A tyrosine on a short stretch of Endonuclease III, flanked in sequence by a leucine and a lysine, lay at the centre of the site addressed by a 64-residue helical minibinder. No experimental measurements were involved: the structures and the effects on binding are all computational predictions.

Target sequence: MGNKKKAKKIEKRNIKKLKEKAKKIIKELDKLFPEAKIALNFSNPWELYIAVVLSARNRDDVVNKVTENLFKKYKTIDDYANADIKEFSKDISKLGLYKQKAKHIITAAKIIKEKYNGALPDTMEELIKLPGVGRKTANIILWNAFKKAEGIAVDTHVRRLTRLFGLTKNTNPDKIEKDLMEIIPKEKWGNLPYKLIDYGRKYCPARCQHKNCPLQKFIVKNKK

Starting binder sequence: MREQIKKLAKASDEIIDELAKIAIPLIKKADMRDEEASRQFDQVKPIELGVKRFHYKLIDILAQ

Predicted structure:
Amino acid sequence: MGNKKKAKKIEKRNIKKLKEKAKKIIKELDKLFPEAKIALNFSNPWELYIAVVLSARNRDDVVNKVTENLFKKYKTIDDYANADIKEFSKDISKLGLYKQKAKHIITAAKIIKEKYNGALPDTMEELIKLPGVGRKTANIILWNAFKKAEGIAVDTHVRRLTRLFGLTKNTNPDKIEKDLMEIIPKEKWGNLPYKLIDYGRKYCPARCQHKNCPLQKFIVKNKK
Amino acid sequence: MREQIKKLAKASDEIIDELAKIAIPLIKKADMRDEEASRQFDQVKPIELGVKRFHYKLIDILAQ
């Protein structure tokens, strides 16, 4: 734990230099992935909430197969709020942690019906009060359903790649988000996670040796 | 016969709940790049999948 004692030394974040680096990285990501977008299928904000909750620790393509049938069976907020927990659990049982997710979704439907007049709320403050919704999930919902970029969704790909490129030294997702918001133009916040996810999947997986990485020149040395 | 199947369905449901109690802390640690927790989660996942399959086959019998 010697690094915390050294954290009192001024390790200046050179904001101007980081902004220039981020601009260059984003320019290349925009070229590589002009069509990057969320992979989860949904027709409205409530369906997006469900898909994102179900996607925790599950592949998006598996979630989409489950929601294809689920969204045909349950049509309205009332359908979810009145759902039988055992039947609903079975409907999503192919997914990990399905009993907890079923409880979250049914509880959320009851909250939305009771407190929000049947409409998913569209603010960070209200979304994070819903079951299964942290700041990452709320940012996903705000951008993809409401076109509101109130932050940057930090998942494992965003965390890994932004640390790899030296855009942040933090490991905590909330602190990473703050670092990125300080150096990245707001108009780029919404889609950046999807471009980074696509980059990680196509060019730079977790154990990449960086032989074919288009953004290799931005990788900081001795990053662990 | 049908009573025994109901008992097995209840028992497997409880096993699924207990496996979730094991899996949730492992997922949290794996999110923090704990490689041992990630390996342990990979050991638990197929067990949970097997018990789920067993459980819902019993439920299908009871629905007949």

## Round 1: Asp31Gln

Binder Asp31, in the first helix, formed a salt bridge with target Arg57 and a backbone hydrogen bond to target Arg159. Its replacement with glutamine was predicted to destabilize the complex. The variant could not be placed reliably, so lost charge attraction is only a possible cause. The starting design was retained.

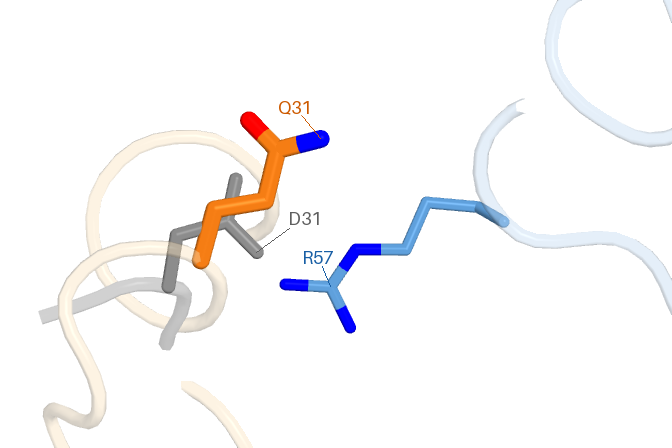
Asp31Gln laid onto the earlier pose near target Arg57, with the old side chain gray, the new one orange and the target blue. Only one of the repeated predictions is pictured each time, with dashes for its possible hydrogen bonds; some don't hold up in repeat predictions, and the text doesn't count them.

## Round 2: Met32Glu

The binder's neighbouring Met32, which had no consistent target contact, became glutamate. Predicted stability was essentially unchanged, and methionine stayed. Glutamate found no lasting partner either, which probably explains the indifference.

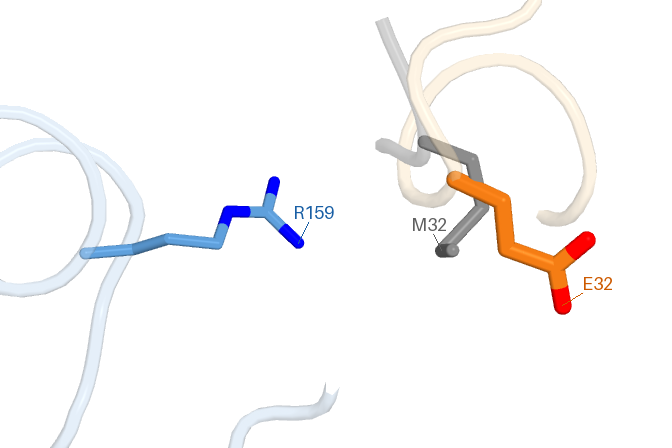
Met32Glu, shown with target Arg159.

## Round 3: Arg33Gly

In the binder's connecting loop, Arg33 only grazed target Arg159. Replacing it with glycine was predicted to stabilize the complex greatly, giving a new best design so far. Contact remained marginal; the gain may reflect relief of repulsion between the arginines, or a loop that turned more easily.

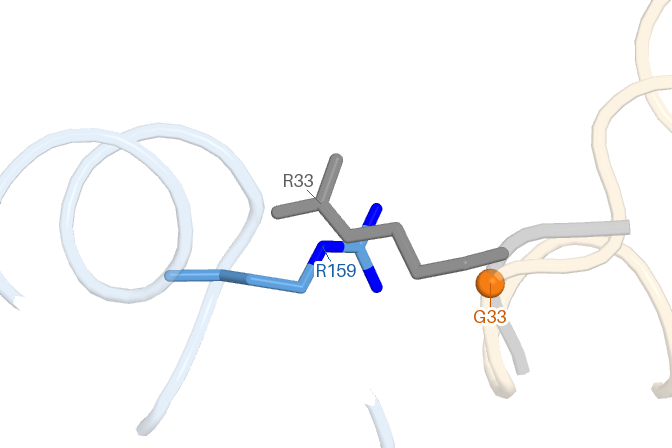
Arg33Gly near target Arg159, with the old binder laid onto the new pose.

## Round 4: Ala23Met

Ala23, in the binder's first helix, lightly touched target Leu97 and was changed to methionine. The predicted effect was neutral, and the replacement was not kept. Methionine packed against Leu97, while target Arg57 gained a hydrogen bond from binder Ser38 and lost its salt bridge with binder Asp31. These changes may have cancelled out.

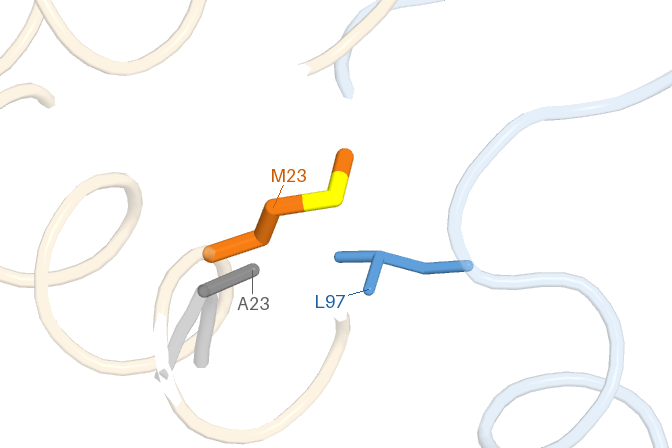
Ala23Met beside target Leu97.

## Round 5: Lys52Trp

Lys52, in the binder's second helix, hydrogen-bonded to the backbone of target Ser93 and Leu95 and rested against Ser93 and Tyr98. Tryptophan here was predicted to destabilize the complex severely and was discarded. No dependable binding arrangement emerged, possibly because the bulky ring could not fit so near the target backbone.

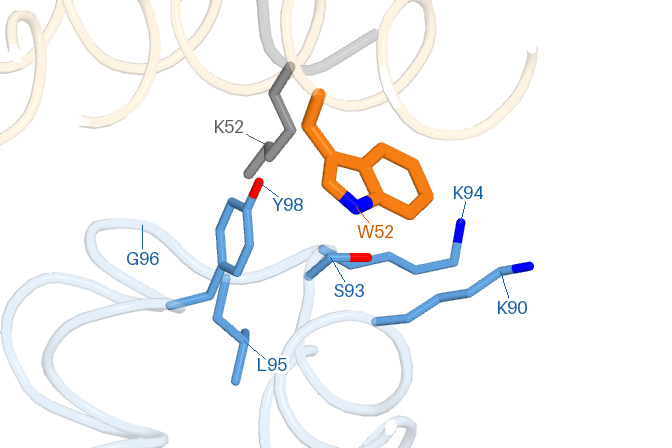
Lys52Trp with target Ser93, Leu95, Tyr98 and nearby residues.

## Round 6: Ile16Met

Methionine replaced binder Ile16, a first-helix residue that, in the best design so far, only brushed target Tyr98 and Lys99. The complex was predicted to be less stable, so isoleucine remained. Methionine did pack against Tyr98, and the contacts alone did not explain the loss.

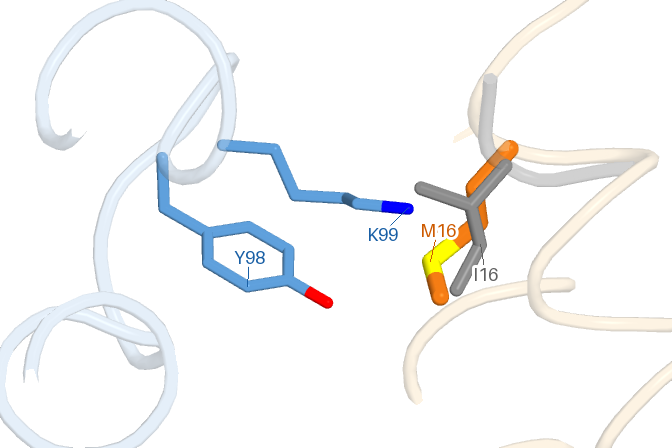
Ile16Met beside target Tyr98 and Lys99.

## Round 7: Asp13Trp

Binder Asp13, in the first helix, formed a salt bridge with target Lys99. Exchanging it for tryptophan produced a large predicted destabilization, and aspartate was kept. The variant's position on the target was uncertain, but a large neutral ring would presumably be a poor substitute for an acid facing lysine.

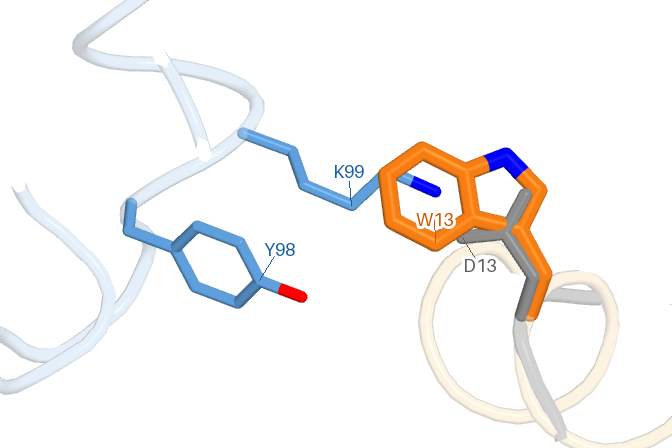
Asp13Trp laid onto the earlier pose, with target Tyr98 and Lys99.

## Round 8: Ile16Asp

Binder Ile16, in glancing contact with target Tyr98 and Lys99, was next changed to aspartate. This was predicted to destabilize the complex and was dropped. Aspartate scarcely reached Tyr98, which lost its hydrogen bond with binder Tyr56. Together with the methionine result, this suggested a preference for isoleucine's branched, nonpolar shape.

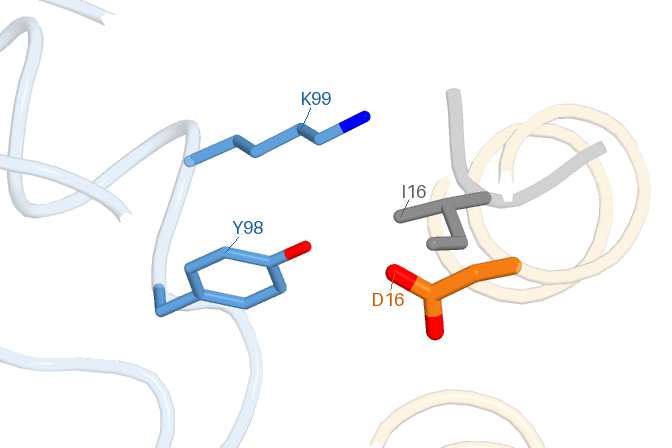
Ile16Asp beside target Tyr98 and Lys99.

## Round 9: Tyr56Phe

Binder Tyr56, in the second helix, lay against target Lys90, Ser93 and Tyr98 and hydrogen-bonded to Tyr98. Phenylalanine left predicted stability about the same and was not adopted. The ring kept its packing without that hydrogen bond, and binder Lys52 gained one to the backbone of target Lys94. The hydroxyl thus appeared dispensable.

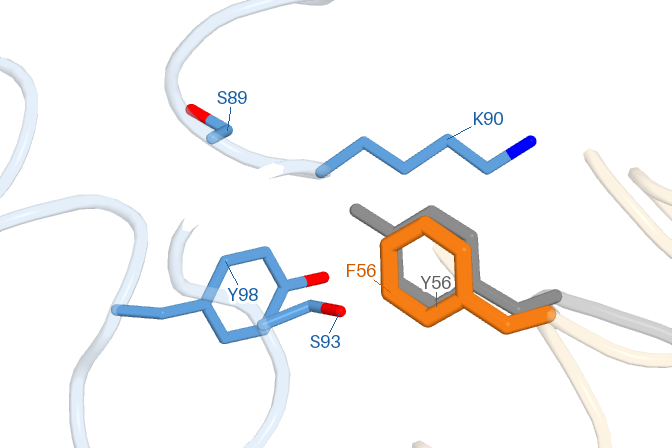
Tyr56Phe with target Ser89, Lys90, Ser93 and Tyr98.

## Round 10: Tyr56Met

The same binder tyrosine, with its ring against target Lys90, Ser93 and Tyr98, became methionine. The prediction was a destabilized complex, so tyrosine stayed. Methionine contacted Ser93 and Tyr98 but lost Lys90 and the hydrogen bond. Binder Lys52 again bonded to the target Lys94 backbone, making the missing ring the likely difference from phenylalanine.

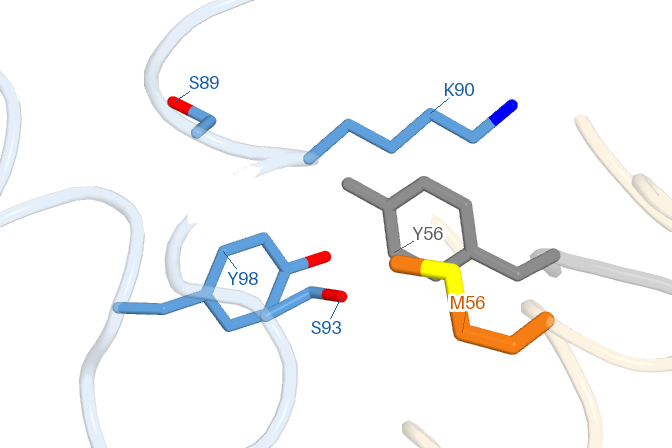
Tyr56Met with target Ser89, Lys90, Ser93 and Tyr98.

## Round 11: Lys52Ala

Binder Lys52, which bonded to the target backbone at Ser93 and Leu95 and packed against Ser93 and Tyr98, was shortened to alanine. The replacement was predicted to stabilize the complex strongly and was carried forward with Arg33Gly.

Alanine retained only the Tyr98 packing. Elsewhere, binder Gly33 gained a backbone hydrogen bond to target Arg159, binder Ser38 bonded to target Arg57, and binder Phe41 settled against target Leu97. A small side chain may have let the whole helix seat better, consistent with the opposite result for tryptophan.

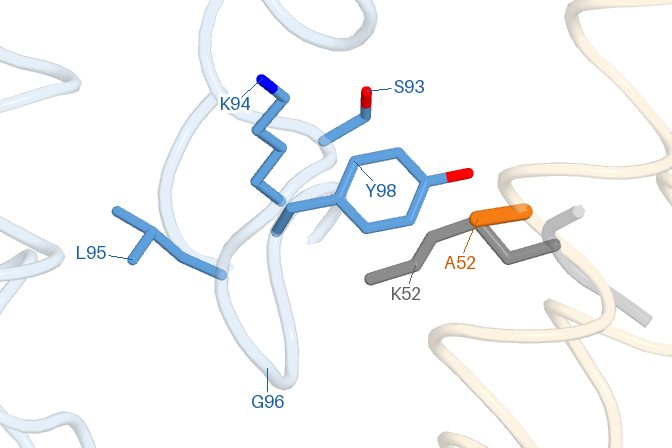
Lys52Ala with target Ser93, Lys94, Leu95, Gly96 and Tyr98.

## Round 12: Asp60Glu

Near the end of the binder's second helix, Asp60 formed a salt bridge with target Lys90. Lengthening it to glutamate made no appreciable difference to predicted stability, and aspartate was retained. Glutamate held no persistent contact, suggesting that this peripheral bridge contributed little.

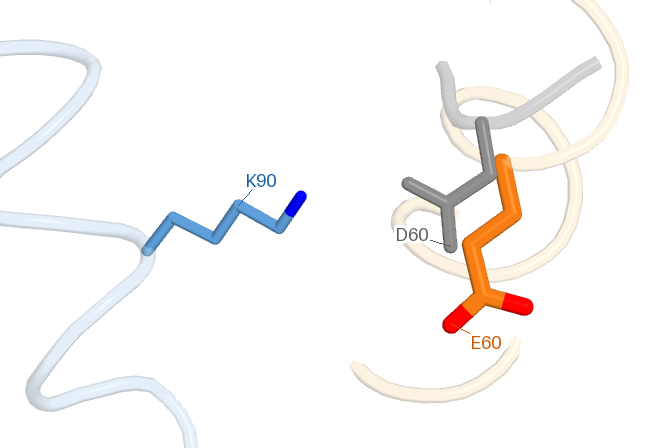
Asp60Glu, shown with target Lys90.

## Round 13: Glu48Ala

Binder Glu48, in the second helix, packed against target Gly96 and hydrogen-bonded to the backbone of target Leu97. Alanine was predicted to destabilize the complex and was not kept. It had no consistent target contact, and the bond between binder Gly33 and target Arg159 disappeared. Glutamate probably helped anchor the helix to the target loop.

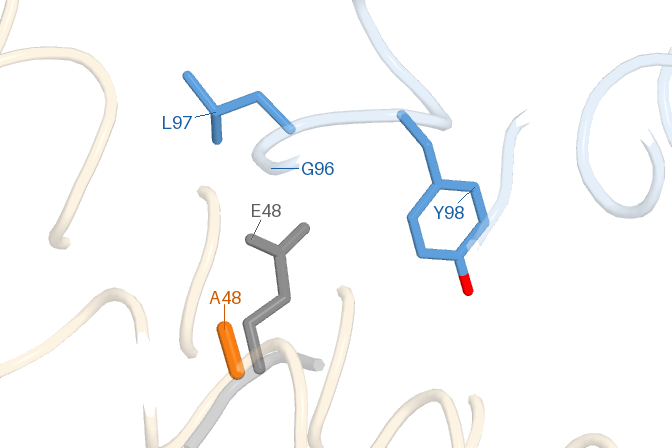
Glu48Ala with target Gly96, Leu97 and Tyr98.

## Round 14: Glu48Lys

Lysine reversed the charge of binder Glu48, the partner of target Gly96 and the Leu97 backbone. A severe destabilization was predicted, and glutamate remained. Lysine only skimmed target Leu97 and Tyr98, while binder Ile24, Gly33 and Phe41 lost their respective interactions with target Gln100, Arg159 and Leu97. Lysine's charged amine cannot accept a backbone hydrogen bond, and this basic site may also have repelled it.

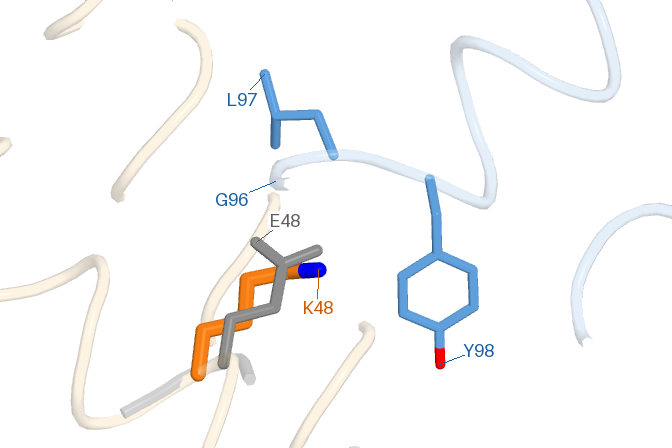
Glu48Lys with target Gly96, Leu97 and Tyr98.

## Round 15: Tyr56Glu

Glutamate replaced binder Tyr56, which still contacted target Lys90, Ser93 and Tyr98. Predicted to destabilize the complex, it was set aside. Glutamate hydrogen-bonded to target Ser93, and binder Arg53 to that residue's backbone, but the ring packing was gone, as was the bond from binder Gly33 to target Arg159. The new polar contacts apparently could not compensate.

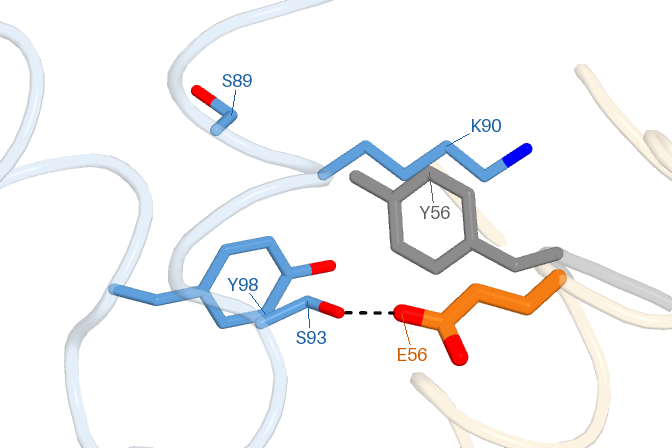
Tyr56Glu with target Ser89, Lys90, Ser93 and Tyr98.

## Round 16: Tyr56Leu

Leucine was then placed where binder Tyr56 met target Lys90, Ser93 and Tyr98. Predicted stability fell sharply, and tyrosine was again retained. Leucine reached only Lys90; binder Glu48 gained packing against target Leu97, but binder Gly33 lost its bond to target Arg159. Hydrophobicity alone seemed insufficient without the reach to Ser93 and Tyr98.

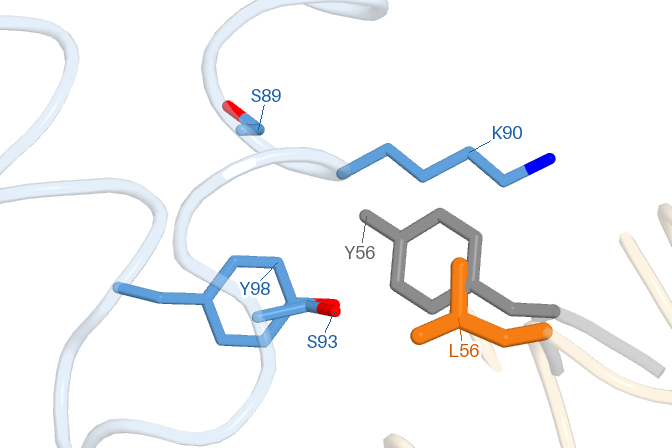
Tyr56Leu with target Ser89, Lys90, Ser93 and Tyr98.

## Round 17: Ala20Glu

Binder Ala20, in the first helix, made only faint contact with target Leu97. Glutamate here was predicted to stabilize the complex, and the variant became the best design so far. It packed against target Leu97 and Lys99 and hydrogen-bonded to the backbone of Tyr98, Lys99 and Gln100. These residues begin a target helix, where free amide groups probably favoured a carboxylate.

Binder Asp13 also gained a backbone hydrogen bond to target Lys99, and binder Glu48 packed against target Tyr98, although binder Ile24 lost its packing on target Leu97.

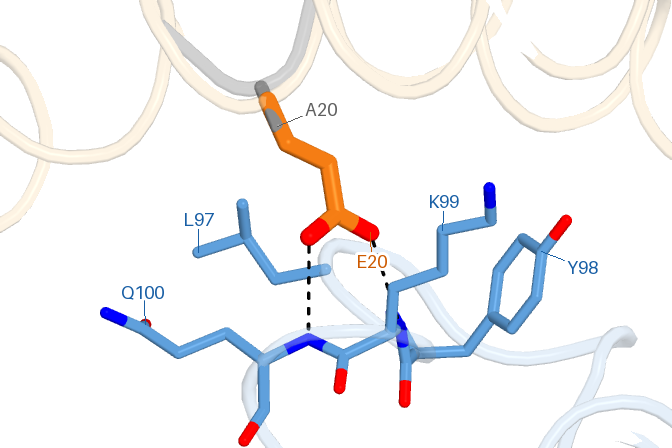
Ala20Glu with target Leu97, Tyr98, Lys99 and Gln100.

## Round 18: Glu48Phe

Binder Glu48, now touching target Tyr98 as well as bonding to the Leu97 backbone, became phenylalanine. The replacement was predicted to destabilize the complex and was discarded. The ring packed against target Gly96, Leu97 and Tyr98 but could not supply the hydrogen bond, the likely shared defect of the replacements here. Target Arg57 gained a salt bridge with binder Asp31, but lost one with binder Asp42 and a backbone hydrogen bond with binder Ser38. Binder Phe41 also ceased to pack against target Leu97.

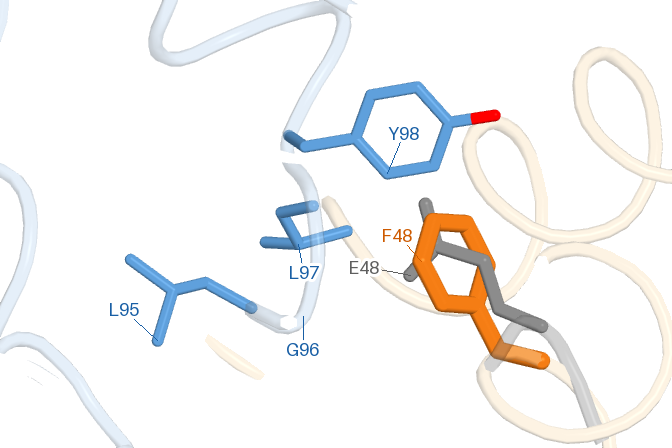
Glu48Phe with target Leu95, Gly96, Leu97 and Tyr98.

## The resulting design

The best design overall combined Arg33Gly, Lys52Ala and Ala20Glu, and was predicted to form a far more stable complex than the starting binder, with a confidently modelled interface.

Final binder sequence: MREQIKKLAKASDEIIDELEKIAIPLIKKADMGDEEASRQFDQVKPIELGVARFHYKLIDILAQ

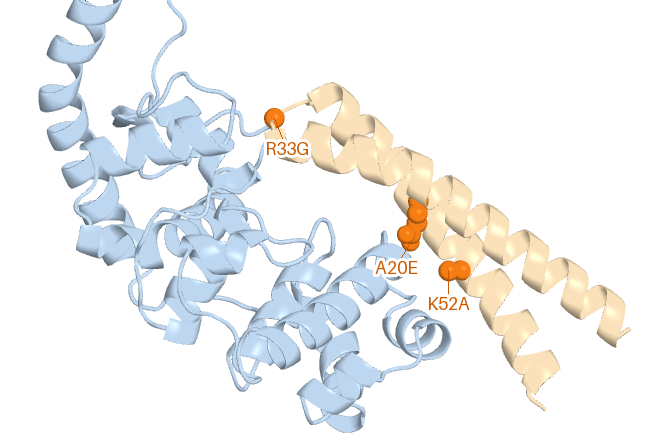
The final complex, with the target pale blue, the binder pale orange and side chains that differ from the start as orange spheres.

The predictions favoured a binder that surrounds target Leu97 and Tyr98 with nonpolar surface and offers acids to the nearby backbone and basic side chains. On the binder, this meant glutamates at positions 20 and 48 for the target backbone, Asp13 for target Lys99, isoleucine at 16 and an aromatic ring at 56. Small residues were preferred at 52 and at loop position 33. Among binder residues never varied, Asp17 paired with target Lys99, Ile27 and Phe41 covered target Leu97, and Ser38 and Asp42 engaged target Arg57 in the model.

The predictions disfavoured bulk at binder position 52, arginine at 33, removal of the ring at 56, and the tested departures from acids at 13, 31 and 48, especially tryptophan at 13 and lysine at 48. The replacements tried at 23, 32 and 60 were predicted to matter little.